# Mutating a nanobody against antitoxin HicB

Target, antitoxin HicB from the Terrabacteria group: MNRSLTVTATRWSGGWELELDDDHHTQVTHLDRARQQVVDYLDTVDETTDHSSWEIDIVPEVDSLAQVRAAKETAARAKALQEEAATAWREAALALRAEGLSVSDTAAIMGISRGRVSQLTATG

Starting nanobody, numbered sequentially rather than by an antibody scheme: QLQLVESGGGLVQAGGSLRLSCTASGSFFLAGWFRQGPGKEREFVAVIFEKDGYTYYVDSVKGRFTISRDNAKNTLYLQMNSLKSEDTAVYYCAARVGRGSPEEYWGKGTRVTVSS

In silico complex, binder last:
Amino acid sequence: MNRSLTVTATRWSGGWELELDDDHHTQVTHLDRARQQVVDYLDTVDETTDHSSWEIDIVPEVDSLAQVRAAKETAARAKALQEEAATAWREAALALRAEGLSVSDTAAIMGISRGRVSQLTATG
Amino acid sequence: QLQLVESGGGLVQAGGSLRLSCTASGSFFLAGWFRQGPGKEREFVAVIFEKDGYTYYVDSVKGRFTISRDNAKNTLYLQMNSLKSEDTAVYYCAARVGRGSPEEYWGKGTRVTVSS
Repeated sequence: MNRSLTVTATRWSGGWELELDDDHHTQVTHLDRARQQVVDYLDTVDETTDHSSWEIDIVPEVDSLAQVRAAKETAARAKALQEEAATAWREAALALRAEGLSVSDTAAIMGISRGRVSQLTATG
Repeated sequence: QLQLVESGGGLVQAGGSLRLSCTASGSFFLAGWFRQGPGKEREFVAVIFEKDGYTYYVDSVKGRFTISRDNAKNTLYLQMNSLKSEDTAVYYCAARVGRGSPEEYWGKGTRVTVSS
């Protein structure tokens, strides 16, 4: 099982100091390089392990972190609802086809194209 | 409350070397060097962490500058080799005492001039 690690990033005049634990710290000037810097740091202190597959979570200490997390949660729920809707559309199309309705009639009832009905009812 | 005093600046010819010192009145979590060239904003140069001695440098000085410390003297050093005219700046020592503290302590700076 791959290891996971949470790294706290704190802003200061030199960029972002990255805390892996009480005894292990590194830094980046820009946050987008943080994950790779942590991997490189770990590879230096433990040459026997390839850390590139580790699940490294960079947590920036910023005032608006809670607001960012809330926005991410909302986006994730929207994606889940879109997937549920896609499933519901598939089930509806399959049910109409099971009643013996043609692709054309199914499309008319559902308000979508015939190509979309065919795609929704494809086995798979 | 942490006091930092830089020294070692001066005039040096391009290609030369200079060692800067920064004496701290107490311990620190991290400490580093910054510089401000004429008409430029202050920029990060290098940092060292107290616990494991890990060092990190801005790309423009890698291989030429070395940050180090002497814990017995509470002193931070910046060895500058292969100096270029663009290294001309006032060099500042800065430190943070604790991870949870937002405070940064700064010295008053030491001037380095690299002549052609």

All structures here were predicted, and every binding outcome was computed from their interfaces rather than measured.

Round 1. With p.Arg96Asn + p.Arg99Glu, the modelled interface deteriorated sharply relative to the starting nanobody. Binder Arg96 had rested against target Trp12, while binder Arg99 had touched target His25 and formed salt bridges with Glu19 and Asp22. The variant could not be placed reliably. A glutamate facing those carboxylates was probably repelled, although the mutation at position 96 may have contributed.

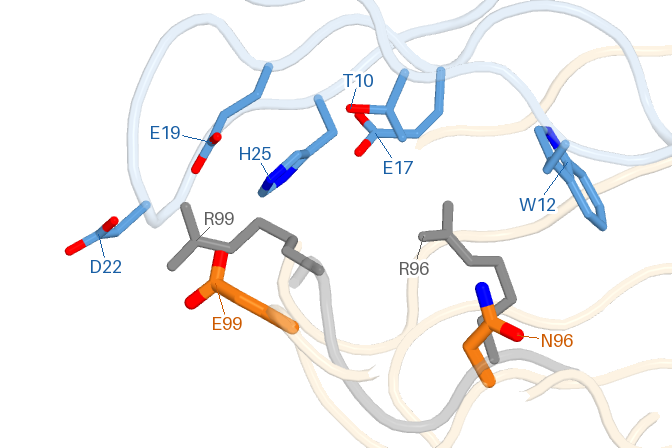
p.Arg96Asn + p.Arg99Glu, overlaid on the earlier pose near target Trp12, Glu19 and Asp22, with old side chains gray, new ones orange and target residues blue. The close-ups each come from a single predicted structure, whose polar contacts are dashed; some don't hold up in repeat predictions, and the text doesn't count them.

Round 2. The combination p.Lys51His + p.Tyr56Leu + p.Arg96Thr came out far behind the starting design in the prediction. Binder Lys51 had paired with target Asp23, binder Tyr56 had covered target Gln27, Val28 and Gln37, and binder Arg96 had met target Trp12. No dependable arrangement emerged for their replacements. A mostly neutral histidine would weaken the charge pair, and the shorter leucine and threonine might not reach as far.

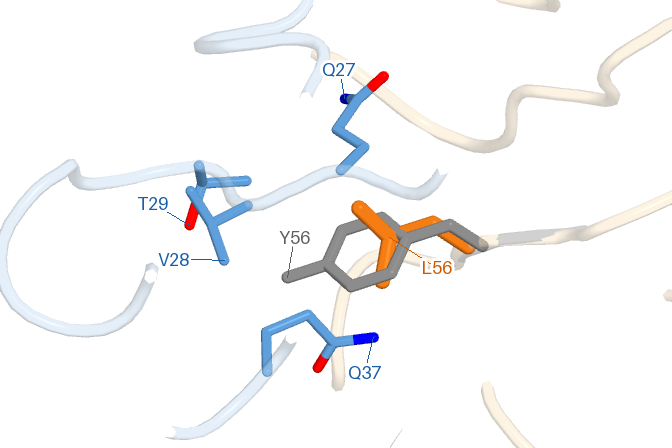
p.Tyr56Leu, overlaid on the earlier pose beside target Gln27, Val28 and Gln37.

Round 3. Together, p.Leu30Tyr + p.Lys51His + p.Glu104Ser were expected to reduce affinity greatly. Binder Leu30 had lain against target Trp12 and Glu17, and binder Glu104 had hydrogen-bonded to both the backbone and side chain of target Ser13. The new contacts were uncertain. Serine may have been too short to preserve those bonds, tyrosine may have crowded Trp12, and the salt bridge to target Asp23 was again at risk.

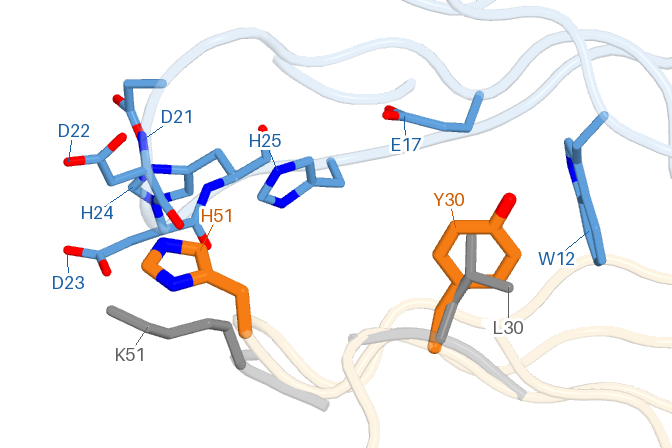
p.Leu30Tyr + p.Lys51His, overlaid on the earlier pose near target Trp12, Glu17 and Asp23.

Round 4. After p.Phe49Asn + p.Tyr54Asn, the modelled interface deteriorated. The ring of binder Phe49 had spanned the target's strand residues Glu17, His25, Thr26 and Gln27. Binder Tyr54 had hydrogen-bonded to target Thr26 and Gln37 and leaned on Tyr41. Exchanging both rings for small amides plausibly removed too much packing surface, but the variant had no trustworthy placement, and this round could not apportion the loss.

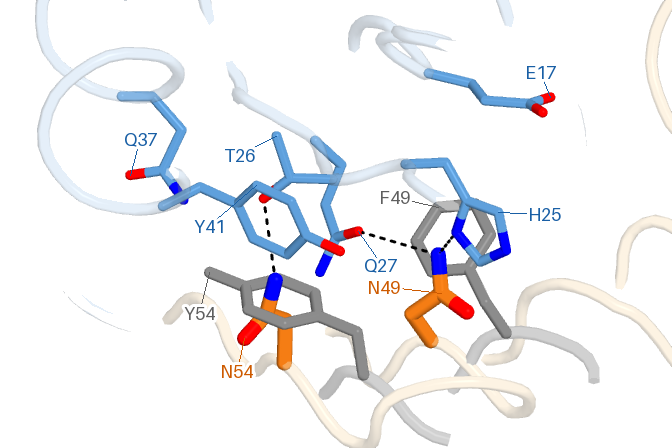
p.Phe49Asn + p.Tyr54Asn with target Glu17, His25, Thr26, Gln37 and Tyr41.

Round 5. The prediction put p.Phe29Gln + p.Lys51His + p.Tyr54Thr behind the starting design. Binder Phe29 had contacted target Glu17 and His25. Its ring was removed along with the lysine facing target Asp23 and the tyrosine reaching target Gln37 and Tyr41. Lost packing or lost charge pairing could each have mattered, and the complex was too uncertain to show what the new residues did.

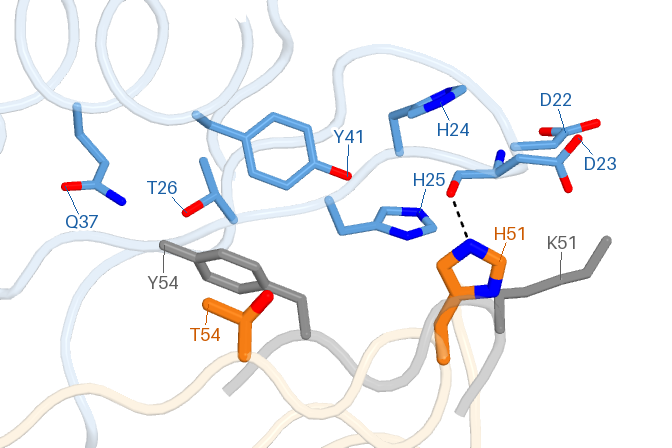
p.Lys51His + p.Tyr54Thr with target Asp23, Thr26, Gln37 and Tyr41.

Round 6. The pair p.Tyr54Phe + p.Tyr56Glu was expected to reduce affinity, leaving the starting nanobody as the best design so far. Phenylalanine lacked the hydroxyl with which binder Tyr54 could bond to target Thr26 and Gln37. Glutamate put a charge where binder Tyr56 had covered target Gln27, Val28 and Gln37. Burying a carboxylate beside valine may have been costly, though no reliable geometry supported that inference.

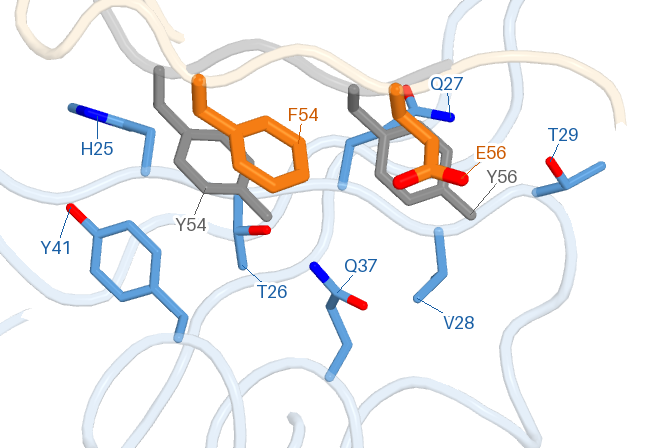
p.Tyr54Phe + p.Tyr56Glu with target Thr26, Gln27, Val28 and Gln37.

Round 7. With p.Tyr54Asn + p.Gly100Arg, the modelled interface improved, and both mutations were carried forward. Binder Asn54 kept the contact with target Tyr41 but exchanged the bonds to Thr26 and Gln37 for one to the backbone of target His25. Binder Arg100 grazed target Glu19 and Glu61, where glycine had made no steady contact, and binder Leu30 lost touch with target Glu17. The backbone bond, the added positive charge near acidic residues, or both may have helped. Asparagine's acceptance here also suggested that losing binder Phe49 had mattered in round 4.

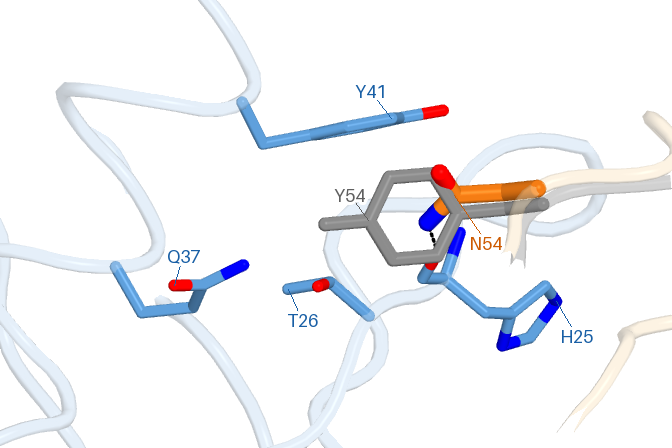
p.Tyr54Asn with target His25, Thr26, Gln37 and Tyr41.

Round 8. Made on this new background, p.Phe29Gln + p.Glu104Tyr came out far behind in the prediction. Binder Glu104 had still held target Ser13 through hydrogen bonds, and binder Phe29 had still lain against target Glu17 and His25. The variant found no convincing position. A bulky phenol was probably a poor substitute for a carboxylate at that target loop, although the loss of the ring at position 29 could not be discounted.

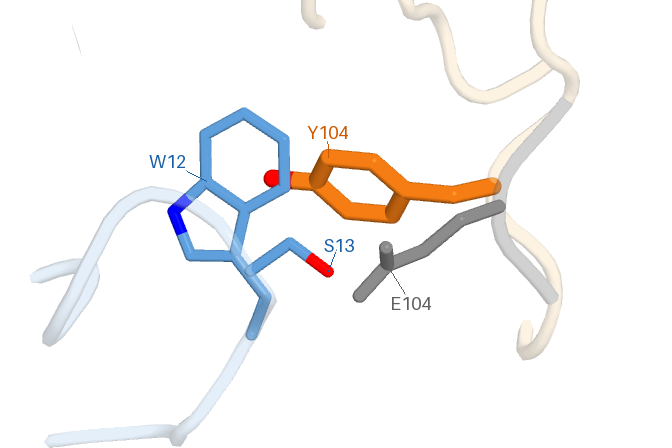
p.Glu104Tyr, overlaid on the earlier pose beside target Trp12 and Ser13.

Round 9. The modelled interface deteriorated with p.Asn54Tyr + p.Arg100Tyr. Restored binder Tyr54 contacted target Thr26 and Tyr41 and bonded to Gln37, but the bond to the target His25 backbone disappeared. Binder Tyr100 engaged target Arg69, Ala70 and Glu73 instead of Glu19 and Glu61. These new contacts apparently did not compensate for giving up the asparagine, the arginine or both.

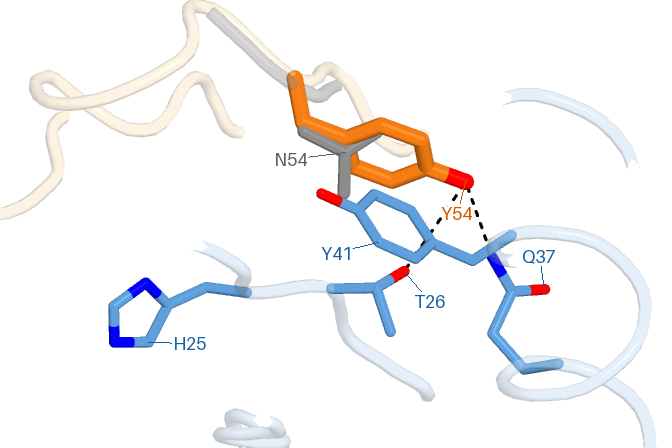
p.Asn54Tyr near target His25, Thr26, Gln37 and Tyr41, with the old binder overlaid on the new pose.

Round 10. For p.Leu30Thr + p.Val47His + p.Glu104His, a large reduction in affinity was expected. All three original binder residues had touched target Trp12, with Val47 also meeting target Gln27 and Glu104 bonding to target Ser13. The replacements could not be located with confidence. More polar residues at positions 30 and 47 plausibly spoiled the nonpolar surroundings of the indole, while histidine may have failed to reproduce the glutamate's bonds.

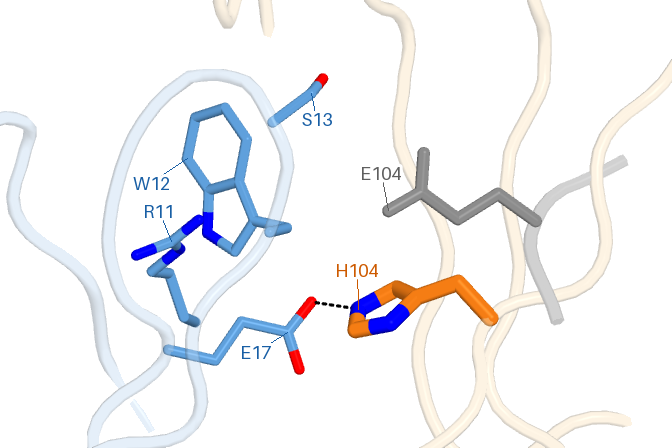
p.Glu104His with target Arg11, Trp12, Ser13 and Glu17.

Round 11. The variant p.Asn54Val + p.Tyr56Gln fell far behind the best design so far in the prediction. Binder Asn54 had bonded to the target His25 backbone, something a valine side chain could not do. Glutamine offered less flat surface than binder Tyr56 had presented to target Gln27, Val28 and Gln37. Either loss could have been responsible, since the binding arrangement remained unresolved.

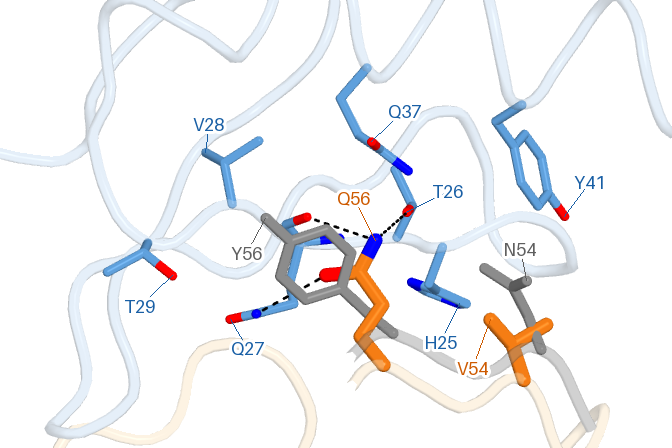
p.Asn54Val + p.Tyr56Gln with target His25, Gln27, Val28, Gln37 and Tyr41.

Round 12. The pair p.Phe49Trp + p.Arg96Lys was expected to enhance affinity and joined the best design so far. Binder Trp49 lay against target Glu17, His25 and Thr26 and added a hydrogen bond to Glu17, though it did not retain the Gln27 contact in this model. Binder Lys96 met target Trp12 as arginine had. The indole seemed well suited, combining a broad face with a hydrogen-bond donor, but its effect was not isolated. Elsewhere, binder Asp52 gained contact with target Asp23 and lost its bond to Tyr41, and binder Arg99 gained a bond to target Thr8. Binder Val47 and Tyr56 drew away from target Gln27 and Val28, respectively.

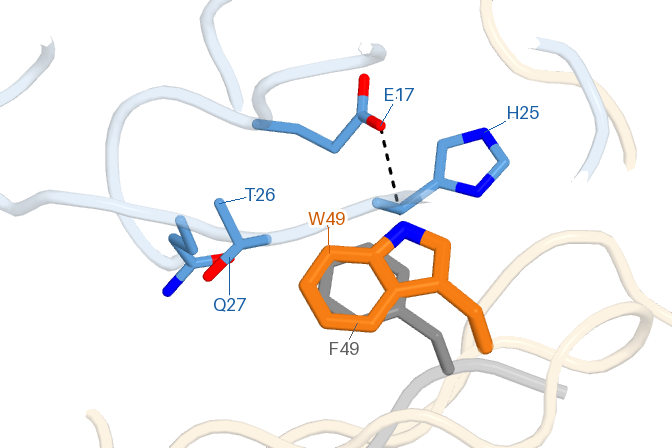
p.Phe49Trp with target Glu17, His25, Thr26 and Gln27.

Round 13. With p.Asp52Lys + p.Tyr56Thr, the modelled interface deteriorated. Binder Lys52 still touched target Asp23, but formed no salt bridge and lacked the aspartate's hydrogen bond to target His25. Binder Thr56 kept contact with target Gln27 but no longer reached the target's helix at Gln37. Either missing contact might explain the result, and placing opposite charges close together had not been enough to pair them.

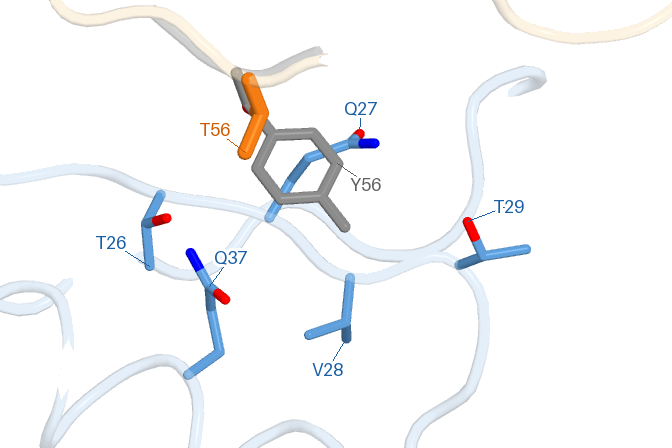
p.Tyr56Thr with target Gln27, Val28 and Gln37.

Round 14. In the prediction, p.Phe29Tyr + p.Arg99Tyr came out behind. Binder Tyr29 gained hydrogen bonds to target Glu17 and His25 but stopped packing against His25. Binder Arg99 had by now been bonding to target Thr8 and Thr10 and forming salt bridges with Glu17, Glu19 and Glu61, whereas Tyr99 touched and bonded to Glu19 alone. The rigid ring may have covered this strand surface less well than a long, flexible chain.

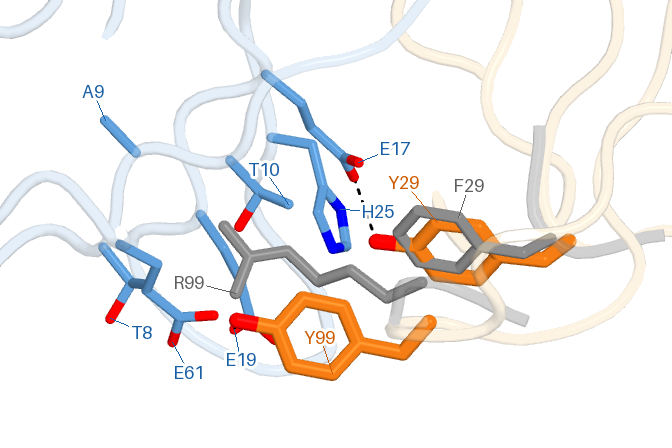
p.Phe29Tyr + p.Arg99Tyr with target Thr8, Thr10, Glu17, Glu19, His25 and Glu61.

Round 15. The mutations p.Trp49Gln + p.Lys96Trp were expected to reduce affinity severely. Binder Trp49 had supplied a bond to target Glu17 and a broad surface against His25 and Thr26, while binder Lys96 had lain beside target Trp12. No credible complex was obtained. Glutamine could still donate a hydrogen bond, so lost aromatic packing or crowding by the new tryptophan seemed the likelier cause.

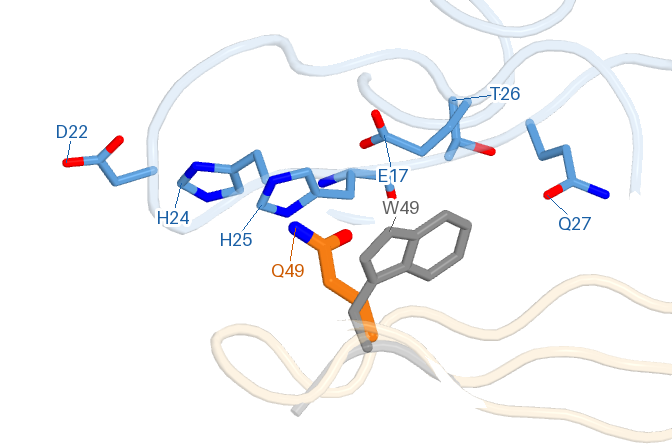
p.Trp49Gln, overlaid on the earlier pose near target Glu17, His25 and Thr26.

Round 16. After p.Phe29His + p.Glu50Asp + p.Arg99Met, the modelled interface improved, and all three mutations were kept. Binder His29 bonded to target Glu17 while preserving the packing against His25 that tyrosine had lost. Binder Met99 gave up the arginine's salt bridges and hydrogen bonds but lay across target Thr8, Thr10, Glu17 and Glu19. Meanwhile, binder Arg100 gained a salt bridge to target Glu19, perhaps taking over part of its neighbor's electrostatic role. Binder position 50 made no steady target contact before or after, so contacts could not explain any contribution from it.

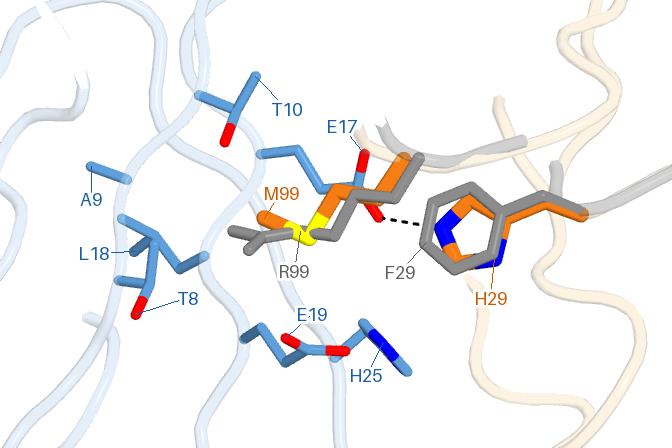
p.Phe29His + p.Arg99Met with target Thr8, Thr10, Glu17, Glu19 and His25.

Round 17. The prediction placed p.Trp49Ser + p.Arg100Lys far behind the best design so far. Binder Trp49 had bonded to target Glu17 and covered His25, Thr26 and, by this stage, Gln27. Binder Arg100 had bridged target Glu19 and Glu61. The variant's placement was doubtful, but serine probably left a gap over the strands, and lysine may have spanned the carboxylates less readily than arginine's forked tip.

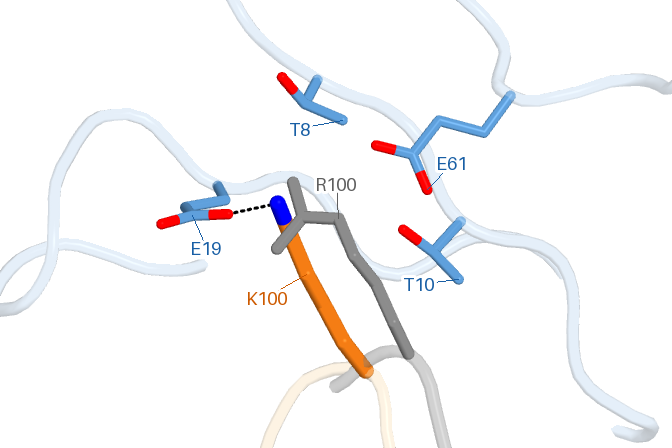
p.Arg100Lys with target Thr8, Thr10, Glu19 and Glu61.

The best design overall was that of round 16, which came out far ahead of the starting nanobody in the prediction, with an interface modelled at moderate confidence. It carried p.Phe29His + p.Phe49Trp + p.Glu50Asp + p.Tyr54Asn + p.Arg96Lys + p.Arg99Met + p.Gly100Arg.

Final sequence: QLQLVESGGGLVQAGGSLRLSCTASGSFHLAGWFRQGPGKEREFVAVIWDKDGNTYYVDSVKGRFTISRDNAKNTLYLQMNSLKSEDTAVYYCAAKVGMRSPEEYWGKGTRVTVSS

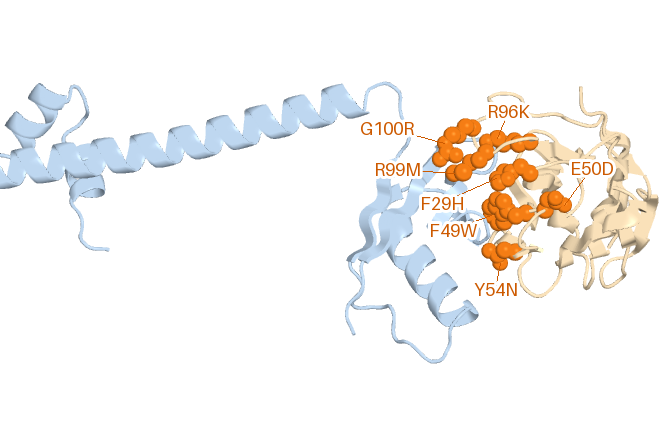
The whole final complex, with the target pale blue, the binder pale orange and side chains that differ from the start shown as orange spheres.

Because mutations always came in groups, the preferences of single positions remained inferences. Over the target strands bearing Glu17 and His25 to Gln27, the predictions favored binder rings that both packed and donated a hydrogen bond: tryptophan at 49 and histidine at 29. Nearby, they favored short polar binder residues, Asp52 and Asn54, bonding to target His25, with binder Lys51 paired to target Asp23 and binder Tyr56 reaching target Gln27 and Gln37. At the acidic patch, they favored a flexible methionine at binder position 99 beside an arginine at 100 that engaged target Glu19 and Glu61.

Around the target loop from Trp12 to Gly14, the favored binder kept nonpolar Leu30 and Val47, a long basic side chain at 96, and Glu104 bonded to target Ser13. Binder Phe34, Phe44 and Trp106 also lined this loop but were never varied. The predictions disfavored combinations that removed the ring at binder position 49 or 56, replaced Lys51 or Glu104, put glutamate or tyrosine at 99, or markedly changed the size or polarity of the side chains surrounding target Trp12.